Designing an antibody Fv against ribosomal protein mL53

The binder covers a surface of vertebrate large ribosomal subunit protein mL53 made up of one face of a helix, neighbouring strands and the loops beside them.

Target sequence: MAAPKALINLKAVKEIAVQFCPFLRNVRATREFLARVNVERVRKTNYACVLRTDVRHDGSAPCVTVSFNDDEKLVMKSERLLCEEMLSAVQKLCQQKEPPSDTKK

Starting Fv: VH: QVQLQQSGTELMRPGASVKISCKAFGYTFSLYPMNWMKQRPGQGLDWIGYIFAFNNKNTNNRKFKGKATLTVDRSSSTAYMELSSLTSEDSAVYYCARLGDDYGALDYWGQGTLVTVSA VL: DIVLTQSPTYLAVSLGQRATISCRASESLYYKGNNYLHWYQQKPGQPPKLLIYRASTLASGIPARFSGSGSRTDFTLTINPVETDDVATYYCQQALRLPLTFGSGTKLEIK

Here is the predicted structure of the unmutated complex.
């Protein structure tokens, strides 16, 4: 029906860490983001990328941290973001950091 | 949609162990903590604990430490609870329930599994 | 552990009248703008069913004759008007601290 959503390519990503408190906070967008990056079509772009979760009970706000191979980090305070906003931000950085395919000297 | 189907009634002898199941349908099982509750006849509800299937994180009520063990099988979207060293005090209906999208509410419950331990 | 005390234990109400069920918490359930108190209905032979979450927000598919009010330690479930389908036991549950705890229940019957 609708056009497929753009595929996130994790080649430049070392780790995605998701922390959230589902007992005390609204975590819907954070949970959706986790679901969207954990599908096989995304994971197969880089099986070395670690996907880590931390369920909290302390009332802390949800947070998604994307660590890139170049040691940069994207930190998203996901309670105030839509899942699509988070995916777009990750995709943009992934595209900027993606090595050119088949461009050898 | 969302539905939790529990295994059937268990008739058990003292000292045995029993493992009951809760199969999830209609949502992404690994992303919602699964909770377990005990209800004895004429008594209220006791929270046993939860398990988060994504990373197998679990937390049990101290009251059930050593009694109840929570596990999951992600491939079958099934949560399990094992009760060990059964006594008549363990005779109850046991429920699984999903921690919902918002604020710690238990929004969908299984139908319950009756465990009866003979005297 | 947070103790929830419900009153009355037993309530008989005429059809069409108002039923009021109280839940008192041993400590405040208020945190950052929300009261972490939920209400459930349990009919005989059935699992509990979520009625109200965060003290006053009606769960999906629940009729508007159910309402919740209160804050911090004192909470109320109101059924108005009471119908025959409402014969059940009602439980409050707090979600602020682990372990999650439930009230002892209020059994509603029709006079």
């Amino acid at each position: 029906m609708a056009a497929p959503k753009a595929l996130i390519n994790l080649k430049a990503v070392k780790e995605i860490a998701v922390q959230f408190c589902p007992f005390l906070r609204n975590v819907r967008a954070t949970r959706e983001f986790l679901a969207r990056v954990n599908v096989e079509r995304v994971r197969k772009t880089n099986y070395a990328c670690v996907l880590r979760t931390d369920v909290r009970h302390d009332g802390s706000a949800p947070c998604v941290t994307v660590s890139f191979n170049d040691d940069e980090k994207l930190v998203m305070k996901s309670e105030r973001l839509l899942c699509e906003e988070m995916l777009s931000a990750v995709q943009k950085l992934c595209q900027q950091k993606e090595p050119p395919s088949d461009t050898k000297k | 949609q969302v539905q939790l189907q529990q295994s059937g009634t268990e008739l058990m002898r003292p000292g045995a162990s029993v493992k009951i199941s809760c199969k999830a349908f209609g949502y992404t099982f690994s992303l919602y903590p699964m909770n377990w509750m005990k209800q004895r006849p004429g008594q209220g509800l006791d929270w046993i604990g939860y398990i988060f299937a994504f990373n197998n994180k679990n937390t049990n009520n101290r009251k059930f430490k050593g009694k109840a063990t929570l596990t999951v099988d992600r491939s079958s979207s099934t949560a399990y609870m094992e009760l060990s060293s059964l006594t008549s005090e363990d005779s109850a209906v046991y429920y699984c329930a999903r921690l919902g999208d918002d604020y710690g509410a238990l929004d969908y419950w299984g139908q319950g599994t009756l465990v009866t331990v003979s005297a | 552990d947070i103790v929830l005390t419900q009153s009355p234990t037993y309530l008989a109400v005429s059809l069409g009248q108002r039923a009021t069920i109280s839940c008192r918490a041993s400590e405040s359930l208020y945190y950052k703008g929300n009261n972490y108190l939920h209400w459930y209905q349990q009919k005989p032979g059935q699992p509990p069913k979520l009625l109200i979450y965060r003290a006053s927000t009606l769960a999906s598919g629940i009729p508007a004759r159910f309402s919740g009010s209160g804050s911090r330690t004192d909470f109320t479930l109101t059924i108005n008007p009471v119908e025959t389908d409402d014969v059940a036991t009602y439980y409050c549950q707090q979600a602020l601290r682990l372990p999650l705890t439930f009230g002892s229940g209020t059994k509603l019957e029709i006079k």

Binder residues carry the label VH or VL, while unlabelled residues belong to the target. Numbering runs sequentially along each chain and follows no antibody scheme. All structures and effects on binding are computed predictions, not measurements. Each trial makes one or more swaps in the template, the best design so far.

Trial 1. How does L to N at VH position 99 alter recognition of the target?

Prediction: Recognition worsens. In CDR-H3, the leucine packs against P22 and F23 in a target loop, while the asparagine reaches only F23. A polar amide is probably a poor partner for these nonpolar rings.

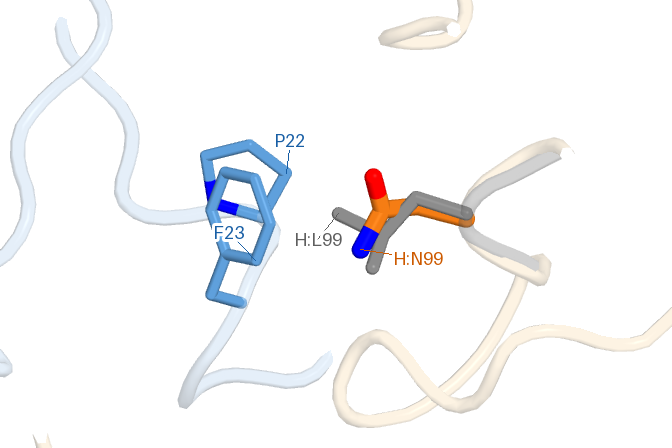
L to N at VH position 99 beside P22 and F23, with the old side chain gray, the new one orange and target residues blue. These views use one predicted model apiece and draw its polar contacts as dashes; only those that persist from model to model count as bonds in the text.

Trial 2. Do A to D at VL position 95 and L to Y at VL position 96 together raise binding?

Prediction: They don't; they lower it. In the template, these CDR-L3 residues only graze the target, VL A95 at F23 and L24, and VL L96 at L24. The variant yields no reliable pose. Either a charge or a bulky ring could be unwelcome near this hydrophobic loop.

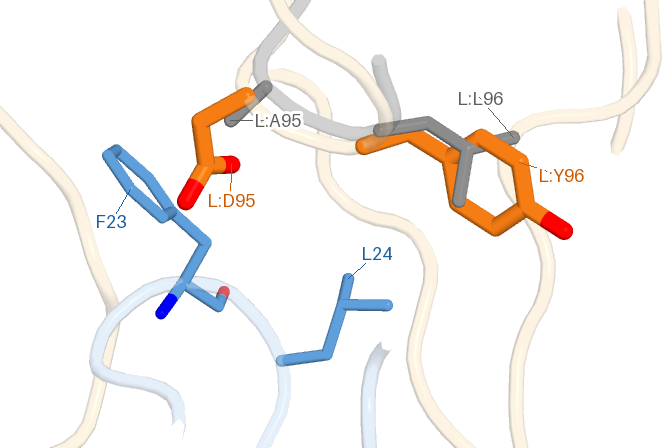
A to D at VL position 95 and L to Y at VL position 96, with F23 and L24.

Trial 3. How do N to L at VH position 55 and A to Q at VL position 95 alter the interaction?

Prediction: The interaction is diminished. VH N55, in CDR-H2, hydrogen bonds to both the backbone and the side chain of strand residue T53. Leucine replaces these bonds with packing on T53 and V55. VL Q95, meanwhile, packs on F23 and bonds to its backbone. The lost T53 bonds are a plausible cause, but the two swaps cannot be separated.

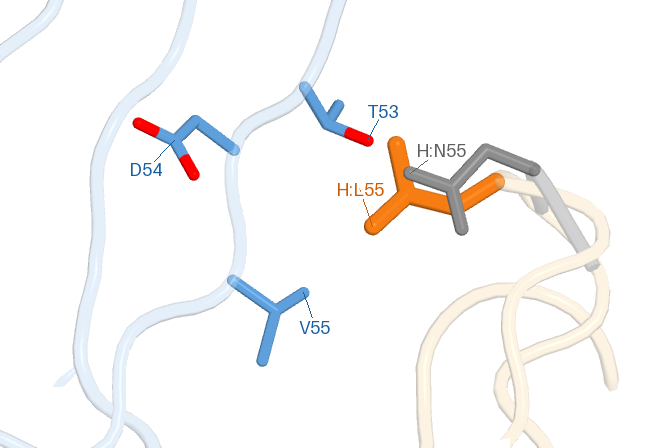
N to L at VH position 55, with T53, D54 and V55.

Trial 4. Does the variant with F to Y at VH position 54 and L to Y at VH position 99 represent an improvement in binding?

Prediction: No, a large regression. VH F54 normally nestles between helix and strand, against L34, N38, L51 and T53, and VH L99 meets P22 and F23. The variant cannot be placed with confidence. An added hydroxyl at the first site or added bulk at the second might be responsible.

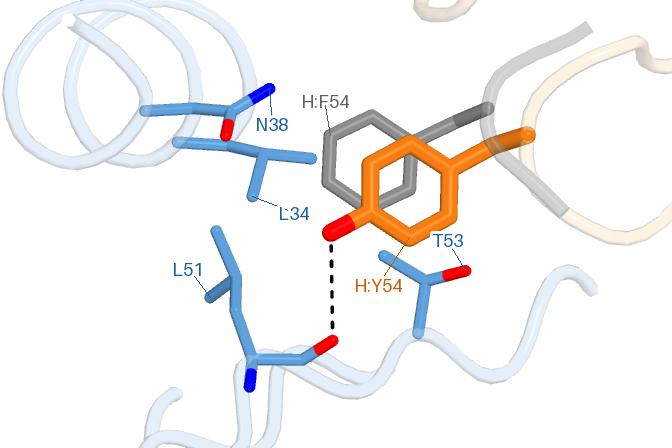
F to Y at VH position 54, with L34, N38, L51 and T53.

Trial 5. Is Y to F at VH position 103 an improvement over the template for binding?

Prediction: No, it's on par. Either ring at this CDR-H3 position packs against R25 and N26, so the hydroxyl seems to contribute little. The template keeps its tyrosine.

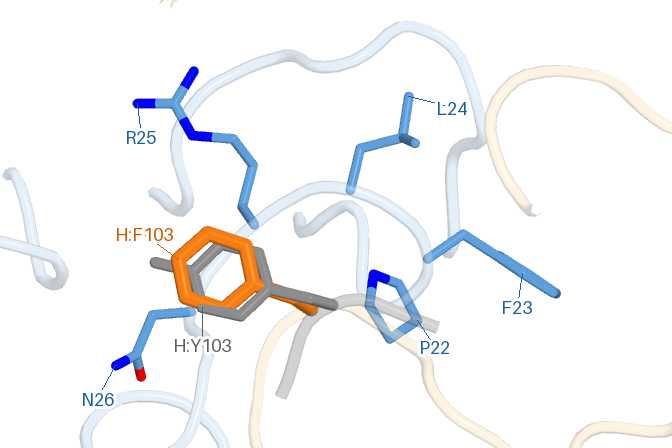
Y to F at VH position 103, with the target loop from P22 to N26.

Trial 6. How does N to W at VH position 55 alter recognition?

Prediction: Recognition worsens sharply. No dependable pose emerges. Tryptophan is probably too large for the site and unable to reproduce the amide's hydrogen bonds to T53.

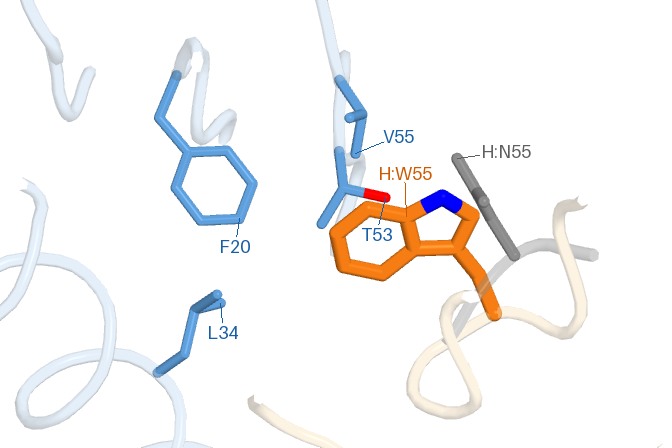
N to W at VH position 55, with F20, L34, T53 and V55.

Trial 7. Do K to R at VL position 32 and A to S at VL position 95 together raise binding?

Prediction: They do. The lysine in CDR-L1 lies near R25, a like charge. Arginine keeps that charge but also packs against R25, as flat guanidinium groups can. VL S95 brushes F23 and L24 just as alanine does, and VH D102 loses a hydrogen bond to N26. The new packing may explain the gain, though neither swap is tested alone. Both enter the template.

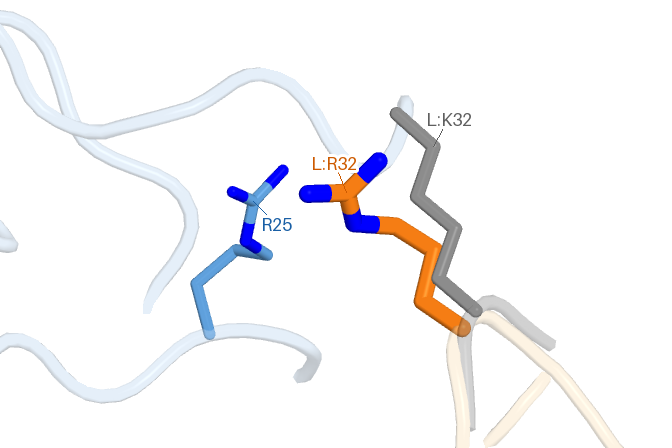
K to R at VL position 32, with R25.

Trial 8. How does Y to F at VH position 32 alter the interaction?

Prediction: The interaction is enhanced. This CDR-H1 residue packs against R31 on the target helix with or without its hydroxyl, so the contacts do not explain the gain. The swap is carried forward.

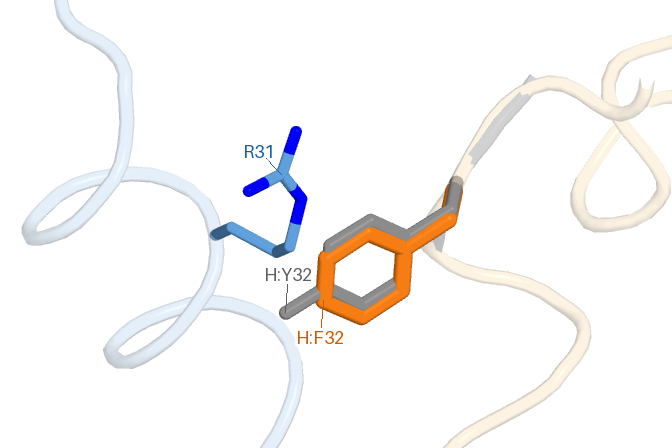
Y to F at VH position 32, with R31.

Trial 9. Does N to G at VH position 55 represent an improvement in binding?

Prediction: No, a large regression. Glycine makes only faint contact with T53, and the hydrogen bonds disappear. With large, medium and tiny replacements all appearing in variants that fare worse, the likely requirement is asparagine's hydrogen bonding as much as its size.

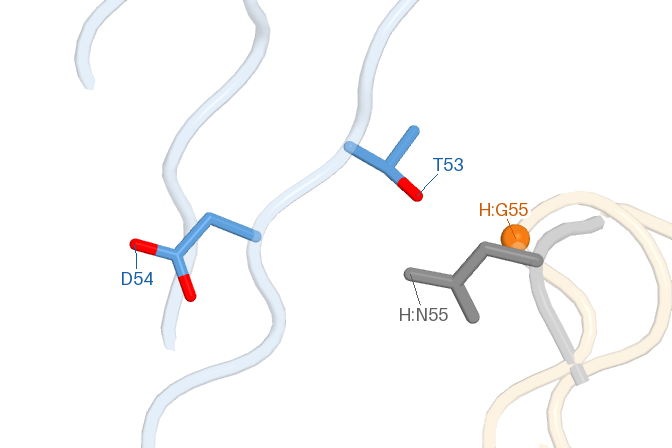
N to G at VH position 55, with T53 and D54.

Trial 10. Is Y to I at VH position 50 an improvement over the template for binding?

Prediction: No, it's a long step backward. The CDR-H2 tyrosine packs against F23 and H57 and hydrogen bonds to H57. With isoleucine, the pose becomes uncertain. A shorter, branched side chain presumably cannot supply the broad aromatic face that meets F23.

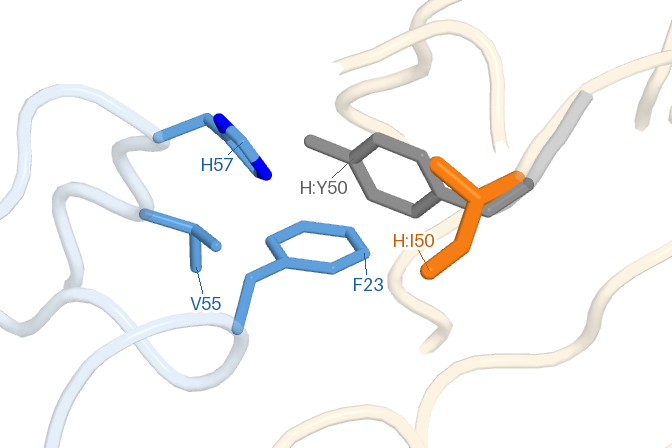
Y to I at VH position 50, with F23, V55 and H57.

Trial 11. How does F to V at VH position 54 alter recognition?

Prediction: Recognition worsens greatly. Valine keeps contact with T53 but loses L34, N38 and L51. Hydrophobic character alone appears insufficient: the side chain must also be long enough to bridge strand and helix.

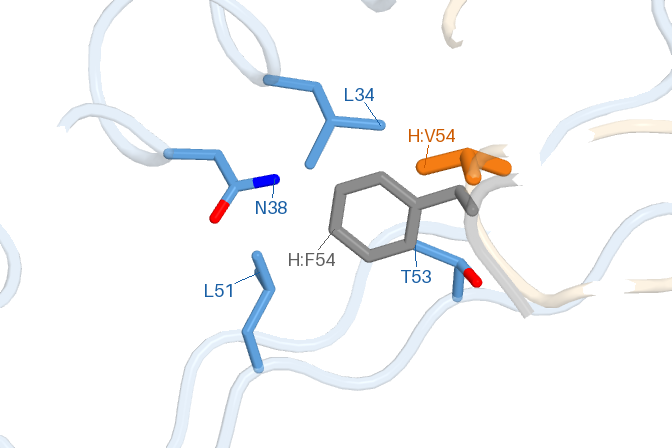
F to V at VH position 54, with L34, N38, L51 and T53.

Trial 12. Do F to L at VH position 52 and L to V at VH position 99 together raise binding?

Prediction: They don't; binding is about flat. VH L52, in CDR-H2, keeps V55 but loses F20, and VH V99 keeps F23 but loses P22. Around them, VH P33 gains packing on F23, and backbone hydrogen bonds form from VH G100 to R31 and from VL S95 to H57. VH Y50 lets go of H57, and VL L98 of F23. The swaps could each be neutral or could cancel out, and neither is kept.

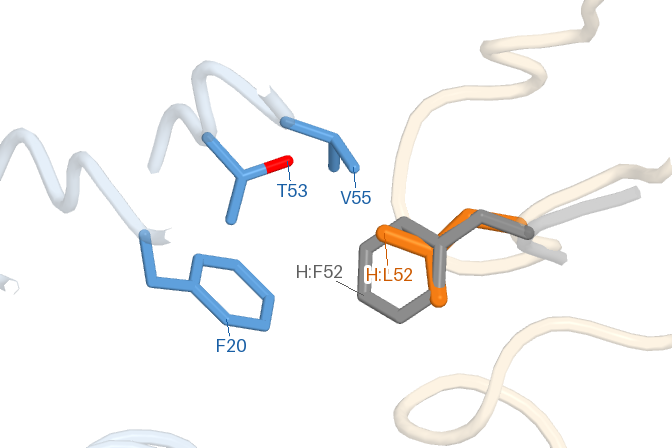
F to L at VH position 52, with F20, T53 and V55.

Trial 13. How does G to P at VH position 100 alter the interaction?

Prediction: The interaction is greatly diminished. The glycine lightly touches P22 and R31. Proline gains a backbone hydrogen bond to R31, and VL Y31 gains packing on L24, while VH P33 loses P22. These changes hardly account for so large a drop. The rigid proline may strain CDR-H3.

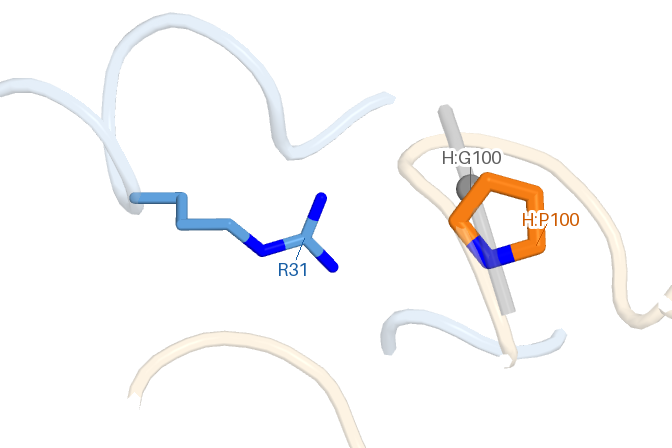
G to P at VH position 100, with R31.

Trial 14. Does L to M at VL position 96 represent an improvement in binding?

Prediction: No, a regression. Both side chains merely skim L24. Elsewhere, VH K57 regains a hydrogen bond to the V55 backbone and VH P33 loses its packing on P22. The contacts offer no clear cause.

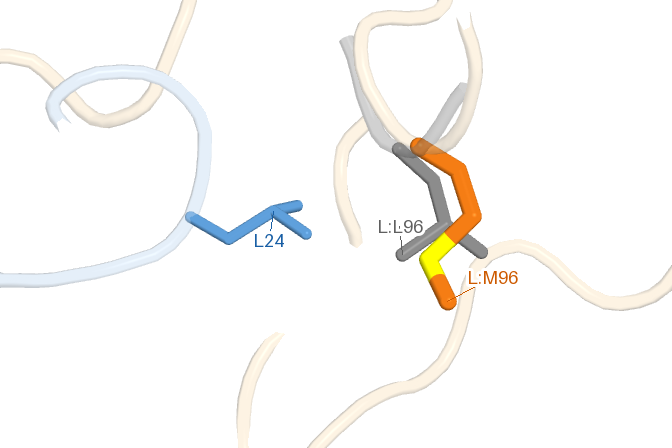
L to M at VL position 96, with L24.

Trial 15. Is L to V at VH position 99, on its own, an improvement over the template for binding?

Prediction: Yes, an improvement. Valine keeps F23 and gives up P22. VH P33 now packs on F23, and the backbones of VL S95 and VL L96 hydrogen bond to H57. These contacts apparently outweigh the loss of those between VH Y50 and H57 and between VL L98 and F23. The swap is kept.

Asparagine also loses P22 in trial 1, so the difference probably lies in valine being compact and nonpolar, which lets its neighbours settle around F23. Because valine helps alone, the flat result of trial 12 suggests that leucine at VH position 52 carries a cost.

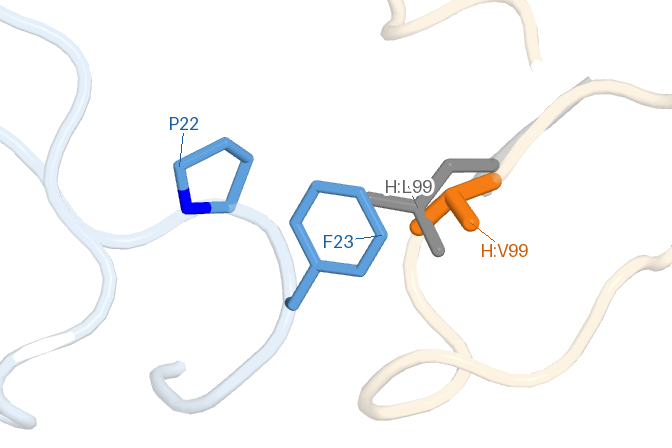
L to V at VH position 99, with P22 and F23.

The best design overall carries Y to F at VH position 32, L to V at VH position 99, K to R at VL position 32 and A to S at VL position 95. It is predicted to bind far better than the start, with a confidently modelled interface.

Final Fv: VH: QVQLQQSGTELMRPGASVKISCKAFGYTFSLFPMNWMKQRPGQGLDWIGYIFAFNNKNTNNRKFKGKATLTVDRSSSTAYMELSSLTSEDSAVYYCARVGDDYGALDYWGQGTLVTVSA VL: DIVLTQSPTYLAVSLGQRATISCRASESLYYRGNNYLHWYQQKPGQPPKLLIYRASTLASGIPARFSGSGSRTDFTLTINPVETDDVATYYCQQSLRLPLTFGSGTKLEIK

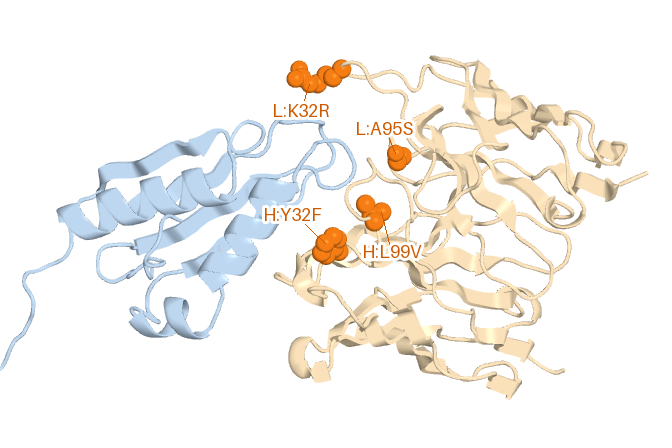
The whole final complex, with the target pale blue, the binder pale orange and the side chains that differ from the start as orange spheres.

Along the target's strands, the predictions favor an intact CDR-H2. That means a phenylalanine at VH 54 spanning strand and helix, an asparagine at VH 55 bonding to T53, and probably a phenylalanine at VH 52 against F20 and V55. Around F23, they favor the aromatic VH Y50, a compact nonpolar residue at VH 99 and glycine at VH 100. On the helix, they prefer phenylalanine to tyrosine at VH 32 against R31, while the untested VH D101 forms salt bridges to R28 and R31. Near R25, either ring serves at VH 103, and arginine at VL 32 is favored together with serine at VL 95.

The predictions argue against shrinking VH 50 or VH 54, replacing VH N55, and putting asparagine at VH 99, proline at VH 100 or methionine at VL 96. Larger or charged residues at VL 95 and tyrosine at VH 54, VH 99 or VL 96 are also suspect, though that evidence comes only from paired swaps.